# Designing a minibinder for a NusB/RsmB/TIM44 domain-containing protein

The target is a NusB/RsmB/TIM44 domain-containing protein from the Terrabacteria group.

Target sequence: MEDELDLNENEELSRNQLQKIAMTSIYDVLTYIDMKEKVDVESIVSSLCETPYSDCDYFVKATTIMAIKEYDKAIELFNANMRKWTFSRLNRVEQAILLLSYVHFFYVDPKVDKGIVIDIAIKLAKTYLEEKDYKFVNAILDKVLNRESE

Starting binder: MARKLSDEELREIVEEVVEALKRAKRNGSPSQLREAVRRLNRIGYEIFLFQESKEAVKFFEEAEREITSL

This is the structural model for those sequences.
Amino acid sequence: MEDELDLNENEELSRNQLQKIAMTSIYDVLTYIDMKEKVDVESIVSSLCETPYSDCDYFVKATTIMAIKEYDKAIELFNANMRKWTFSRLNRVEQAILLLSYVHFFYVDPKVDKGIVIDIAIKLAKTYLEEKDYKFVNAILDKVLNRESE
Amino acid sequence: MARKLSDEELREIVEEVVEALKRAKRNGSPSQLREAVRRLNRIGYEIFLFQESKEAVKFFEEAEREITSL
């Protein structure tokens, strides 16, 4: 009875924490890319998860890997949909949230509803950024997170 | 146990790591640069996963911009 309430709360906290971990992992990836250094995915992810890499959560591992693999395509897509801004001029937290959302929606969970991905991104942005920035995140993701109907 | 730091403590640590990174760049030492980046990233872990303070994010991002402008 009381355990059901605890389980539900723990599941939501666990999902929210995993999103923050995934964002932070991608933030580190972006830092190494900016410095033109080699990205050590296993070291980044295992440090964040505080476990050996093989034991780390699949979502964290998959989003981090896909952020690296699809970096150029993601940047091109975002830049095509920003009129007075470029991806490189955004705060790195914004970049990490956008890149996480991109790989989540298009690659890691290709059946996920875009509303779910946008809600996750806005919760992250509200945690770390000011109002104008999370409104920008909302606007750009609504614009770019679209799949062709099949 | 004592994993949560104040914004002031985090700022001091960030500034120390920024200075270490500047030294690593002056020395042309790839190993010192990589270590400084690892230290900076672990401060980021504290800020994003435990502190979750918009003020801490702001000074962390400012420090990172200073580093990438070198």

All structures and binding outcomes here are computed predictions, with no experiment behind them.

## Trial 1: F48L

Q: The parent, meaning the best design so far, has Phe48 in its second helix. What happens with leucine there?

A: F48L is predicted to bind far worse. Phe48 lies against target Met23, Thr24, Tyr27, Val93 and Tyr128, with a backbone hydrogen bond to Tyr128. The mutant cannot be placed reliably, but leucine probably fills this largely hydrophobic site less well.

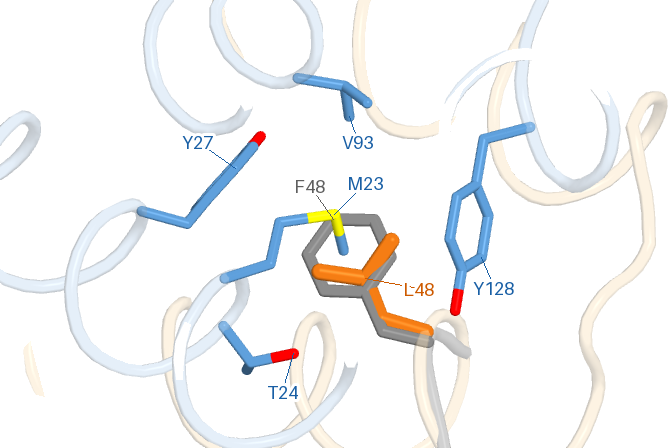
F48L beside target Met23, Thr24, Tyr27, Val93 and Tyr128, with the old side chain gray, the new one orange and target residues blue. Here and below, any dashes link polar atoms that lie close in one sampled model; the description keeps to bonds found in a majority of the models.

## Trial 2: L21Y

Q: What does tyrosine do at Leu21, in the binder's first helix?

A: Predicted binding is about the same. Leu21 only grazes target Met35, and tyrosine finds no lasting partner, suggesting a peripheral position. New contacts from binder Glu64 to target Thr31 and binder Thr68 to target Met35 bring no net gain.

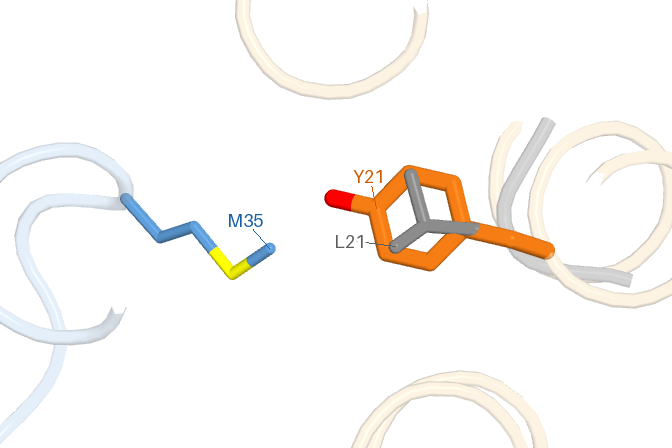
L21Y near target Met35.

## Trial 3: F48Y

Q: How does tyrosine fare in place of binder Phe48?

A: It is predicted to weaken binding greatly, and again no trustworthy pose emerges. Tyrosine keeps the ring but adds a hydroxyl, which may be crowded or lack a partner. With leucine also disfavored, the site seems to need phenylalanine's particular shape and nonpolar character.

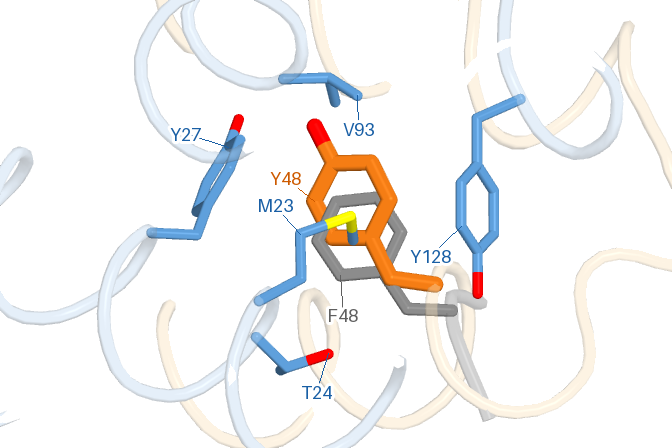
F48Y, overlaid on the parent's pose, with target Met23, Thr24, Tyr27, Val93 and Tyr128.

## Trial 4: E52P

Q: Glu52 sits in the loop between the binder's second and third helices. What does proline do here?

A: The mutant is predicted to bind worse. Glu52 rests against target Lys20 and Thr127, forming a salt bridge with the lysine; proline keeps none of this. The binder shifts, gaining contacts elsewhere but losing Phe48's packing against target Met23 and Thr24. The charge pair may help hold it in position.

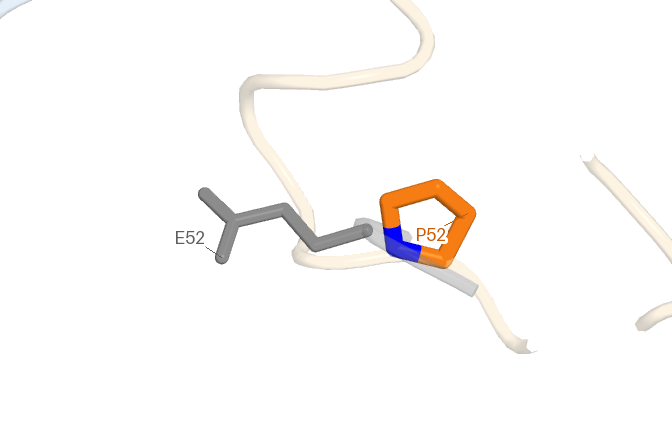
E52P, with the parent overlaid on the new pose and no target residue near enough to draw.

## Trial 5: V37F/T68D

Q: What comes of changing Val37 in the binder's second helix together with Thr68 in its third?

A: The pair leaves predicted binding essentially unchanged. Phe37 keeps valine's packing against target Tyr32 and Met35 and also reaches Glu37. Where threonine only brushed the target, Asp68 forms a salt bridge with Arg92 but sits near the like-charged Asp34. Gains and costs may cancel, though the mutations cannot be judged separately.

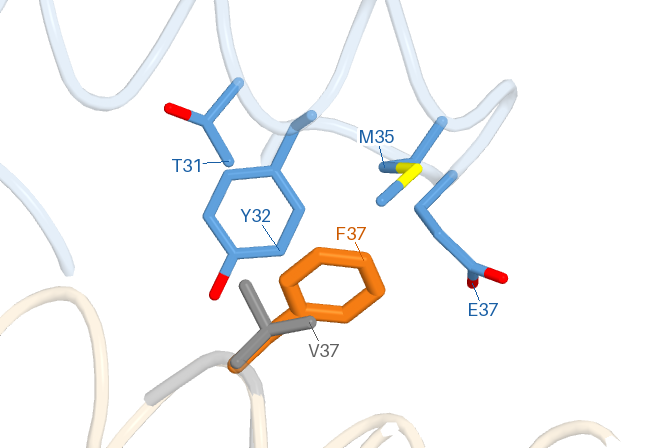
V37F among target Thr31, Tyr32, Met35 and Glu37.

## Trial 6: R3M/E52Q

Q: What if Arg3, near the binder's N-terminus, becomes methionine while loop residue Glu52 becomes glutamine?

A: Together they are predicted to weaken binding. Neither residue at position 3 engages the target. Uncharged Gln52 loses the contacts with target Lys20 and Thr127, and the binder shifts, loosening Phe48's packing. The resemblance to E52P points toward position 52, without ruling out an effect of R3M.

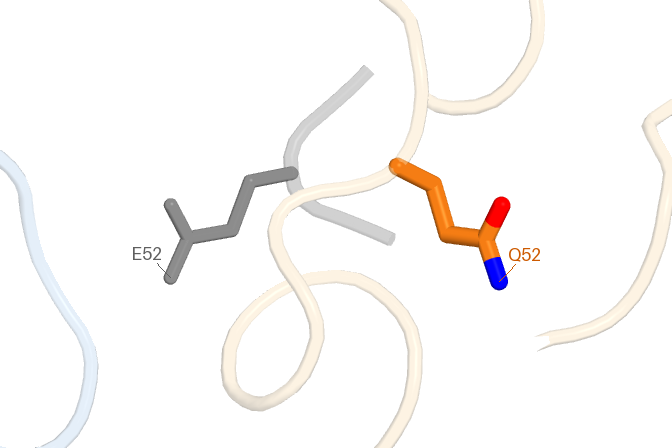
E52Q, with the parent overlaid on the new pose and no target residue near enough to draw.

## Trial 7: V37A

Q: What is the effect of alanine at binder Val37?

A: V37A is predicted to bind much worse. Valine nestles against target Tyr32 and Met35, whereas alanine only skims Tyr32. A lone methyl group probably leaves too much of this hydrophobic patch uncovered.

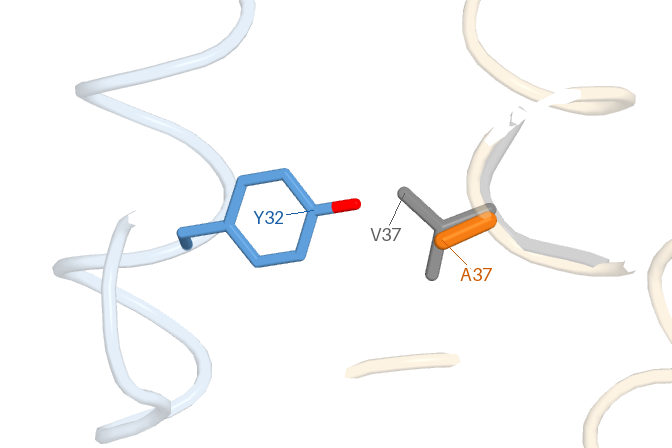
V37A beside target Tyr32, with the parent overlaid on the new pose.

## Trial 8: L49F

Q: How does phenylalanine do at Leu49, in the binder's second helix?

A: It is predicted to weaken binding sharply. Leucine fits against target Lys20 and Ile21, while the mutant has no dependable pose. A rigid ring may be too bulky here, although no contacts are available to confirm that.

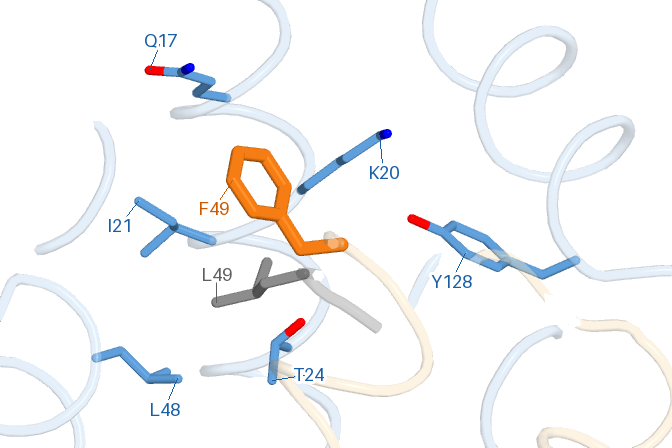
L49F with target Gln17, Lys20, Ile21, Thr24, Leu48 and Tyr128.

## Trial 9: E52S

Q: What about serine at the binder's loop residue Glu52?

A: This mutant is predicted to bind far worse. Short, neutral serine hardly reaches target Lys20 or Thr127. Every replacement so far removes the salt bridge, suggesting that glutamate's charge matters in this parent. The contacts do not explain why serine costs the most.

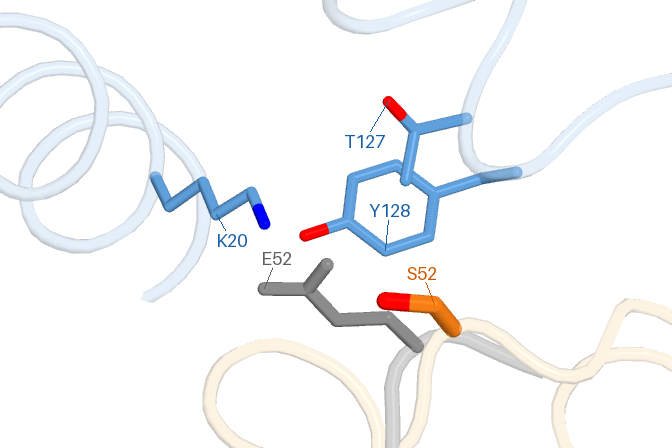
E52S near target Lys20, Thr127 and Tyr128.

## Trial 10: N41V

Q: What happens when Asn41, in the binder's second helix, becomes valine?

A: N41V is predicted to bind better and becomes the parent. Asparagine lies against target Asp28 without a hydrogen bond; valine keeps that contact and adds Tyr32. A nonpolar side chain plausibly suits the aromatic neighbor and costs less to bury. Binder Arg34 also gains a hydrogen bond to the backbone of target Lys38.

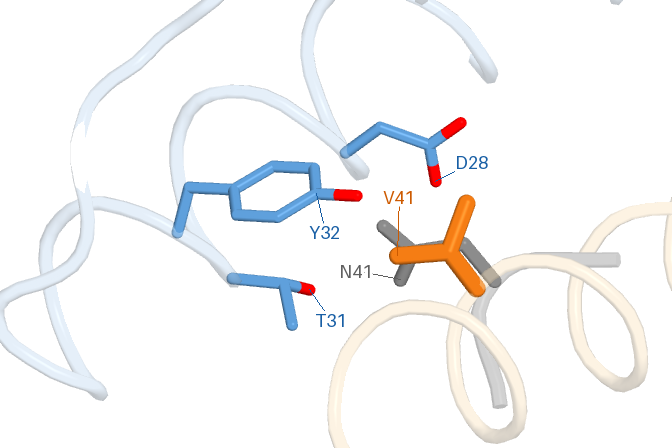
N41V with target Asp28, Thr31 and Tyr32.

## Trial 11: R34N

Q: How does asparagine compare with Arg34 in the binder's second helix?

A: Predicted binding hardly moves, so the parent stays. Arginine touches target Tyr32, pairs with Glu37 and hydrogen-bonds to the Lys38 backbone. Asparagine offers only a hydrogen bond to Glu37. Perhaps water competes for these polar partners, making the lost interactions worth little.

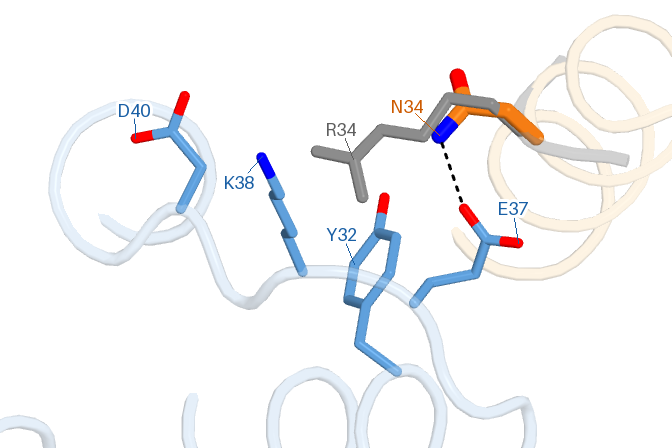
R34N near target Tyr32, Glu37, Lys38 and Asp40.

## Trial 12: E61Q/E64V

Q: What follows from replacing Glu61 and Glu64 in the binder's third helix?

A: The pair is predicted to strengthen binding and is carried forward. Gln61 retains glutamate's hydrogen bonds to target Tyr27 and the Arg92 backbone, along with packing against Tyr27 and Val93. Val64 gives up a Tyr27 hydrogen bond and an Arg92 salt bridge, only brushing those residues.

Contacts alone do not explain the gain. Removing negative charge may ease burial against an acidic target, but neither mutation can take the credit individually.

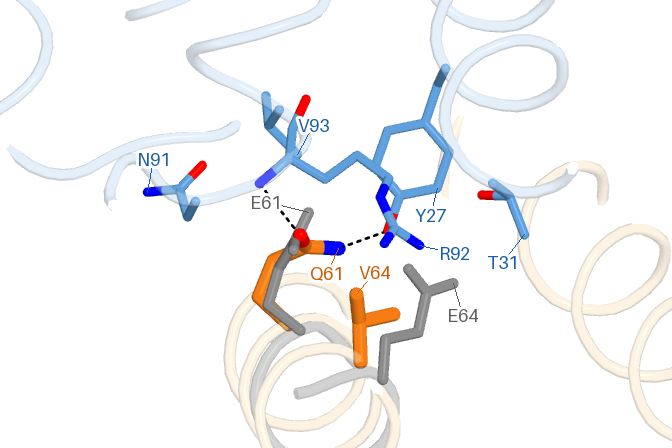
E61Q/E64V with target Tyr27, Thr31, Asn91, Arg92 and Val93.

## Trial 13: Y45I

Q: What does isoleucine do at Tyr45, in the binder's second helix?

A: Binding is predicted to stay about level, and the parent is kept. Tyr45 now touches target Leu48 and hydrogen-bonds to Glu50. Isoleucine preserves just the Leu48 contact, so both the ring and that bond seem dispensable.

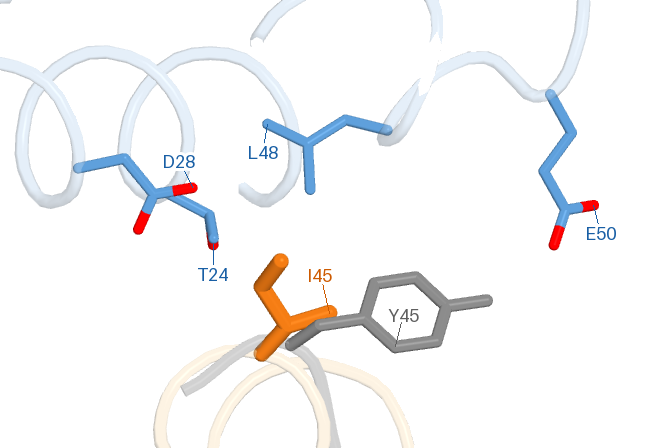
Y45I with target Thr24, Asp28, Leu48 and Glu50.

## Trial 14: V37L

Q: How does leucine fare at binder Val37?

A: V37L is predicted to bind worse. Leucine touches target Met35 and Glu37 but loses Tyr32. Binder Gln61 also loses its hydrogen bond to target Tyr27, and binder Thr68 its bonds to Asp34 and Arg92. Packing against Tyr32 may be what counts: alanine nearly loses it too, while phenylalanine, tolerated alongside T68D, keeps it.

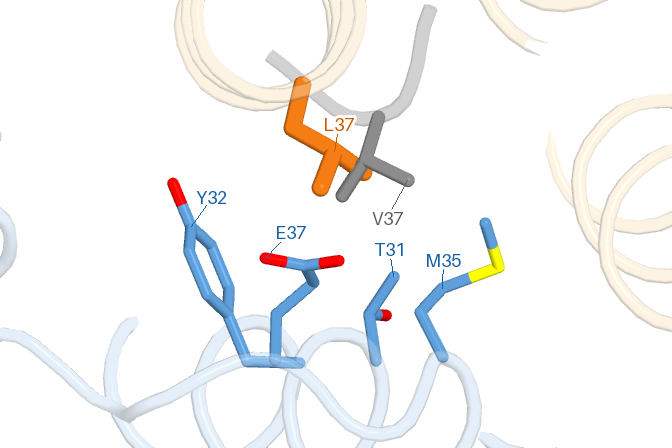
V37L among target Thr31, Tyr32, Met35 and Glu37.

## Trial 15: Y45N

Q: What if binder Tyr45 becomes asparagine?

A: Y45N is predicted to bind better, making it the new parent. Asparagine keeps the contact with target Leu48 and hydrogen-bonds to Asp28 instead of Glu50. Isoleucine cannot make that bond, so a short donor may be the advantage. Binder Val37 and Val41 gain packing against target Glu37 and Thr31, respectively, while binder Glu52 stops packing against target Lys20.

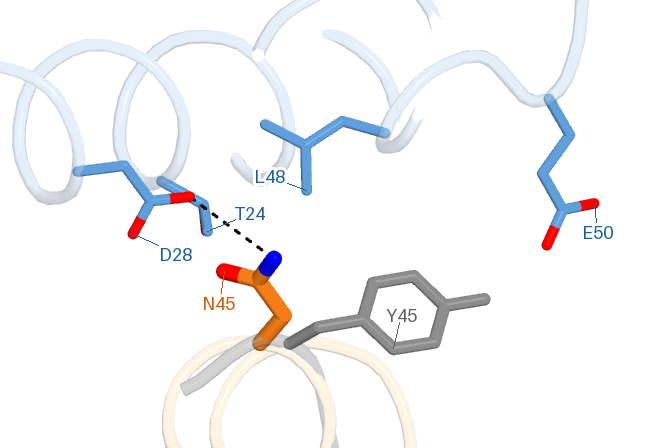
Y45N with target Thr24, Asp28, Leu48 and Glu50.

## Trial 16: R34L

Q: What is the effect of leucine at binder Arg34?

A: Predicted binding is much the same, and the parent stands. Here arginine merely rests against target Glu37, as does leucine, though binder Val37 loses its contact with that residue. As with R34N, the positive charge appears unnecessary.

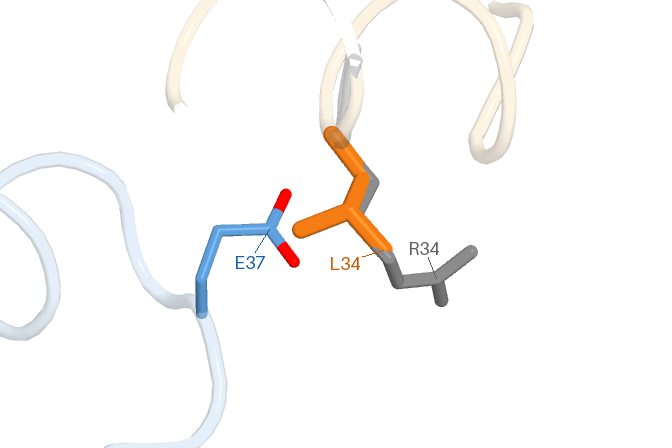
R34L beside target Glu37.

## The final design

The best design carries N41V/Y45N/E61Q/E64V. It is predicted to bind far better than the starting binder, with a confidently modelled interface.

Final binder: MARKLSDEELREIVEEVVEALKRAKRNGSPSQLREAVRRLVRIGNEIFLFQESKEAVKFFQEAVREITSL

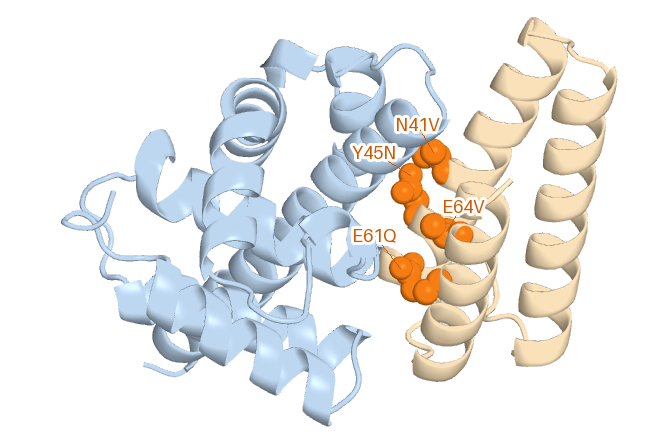
The final complex, with the target pale blue, the binder pale orange and side chains that differ from the start as orange spheres.

## What this target wants

The predictions favor a hydrophobic anchor on the binder's second helix: Phe48 against target Met23, Thr24, Tyr27, Val93 and Tyr128, with Leu49 against target Lys20 and Ile21. They favor valines at binder positions 37 and 41 to cover target Tyr32, and asparagine at 45 to hydrogen-bond with target Asp28. On the third helix, neutral Gln61 and Val64 are preferred as a pair, facing target Tyr27 and Arg92. Binder positions 21 and 34 look tolerant.

The predictions argue against leucine or tyrosine at binder position 48, phenylalanine at 49, and alanine or leucine at 37. They also favor keeping binder Glu52: every variant replacing it fares worse, although it makes no steady target contact in the final model.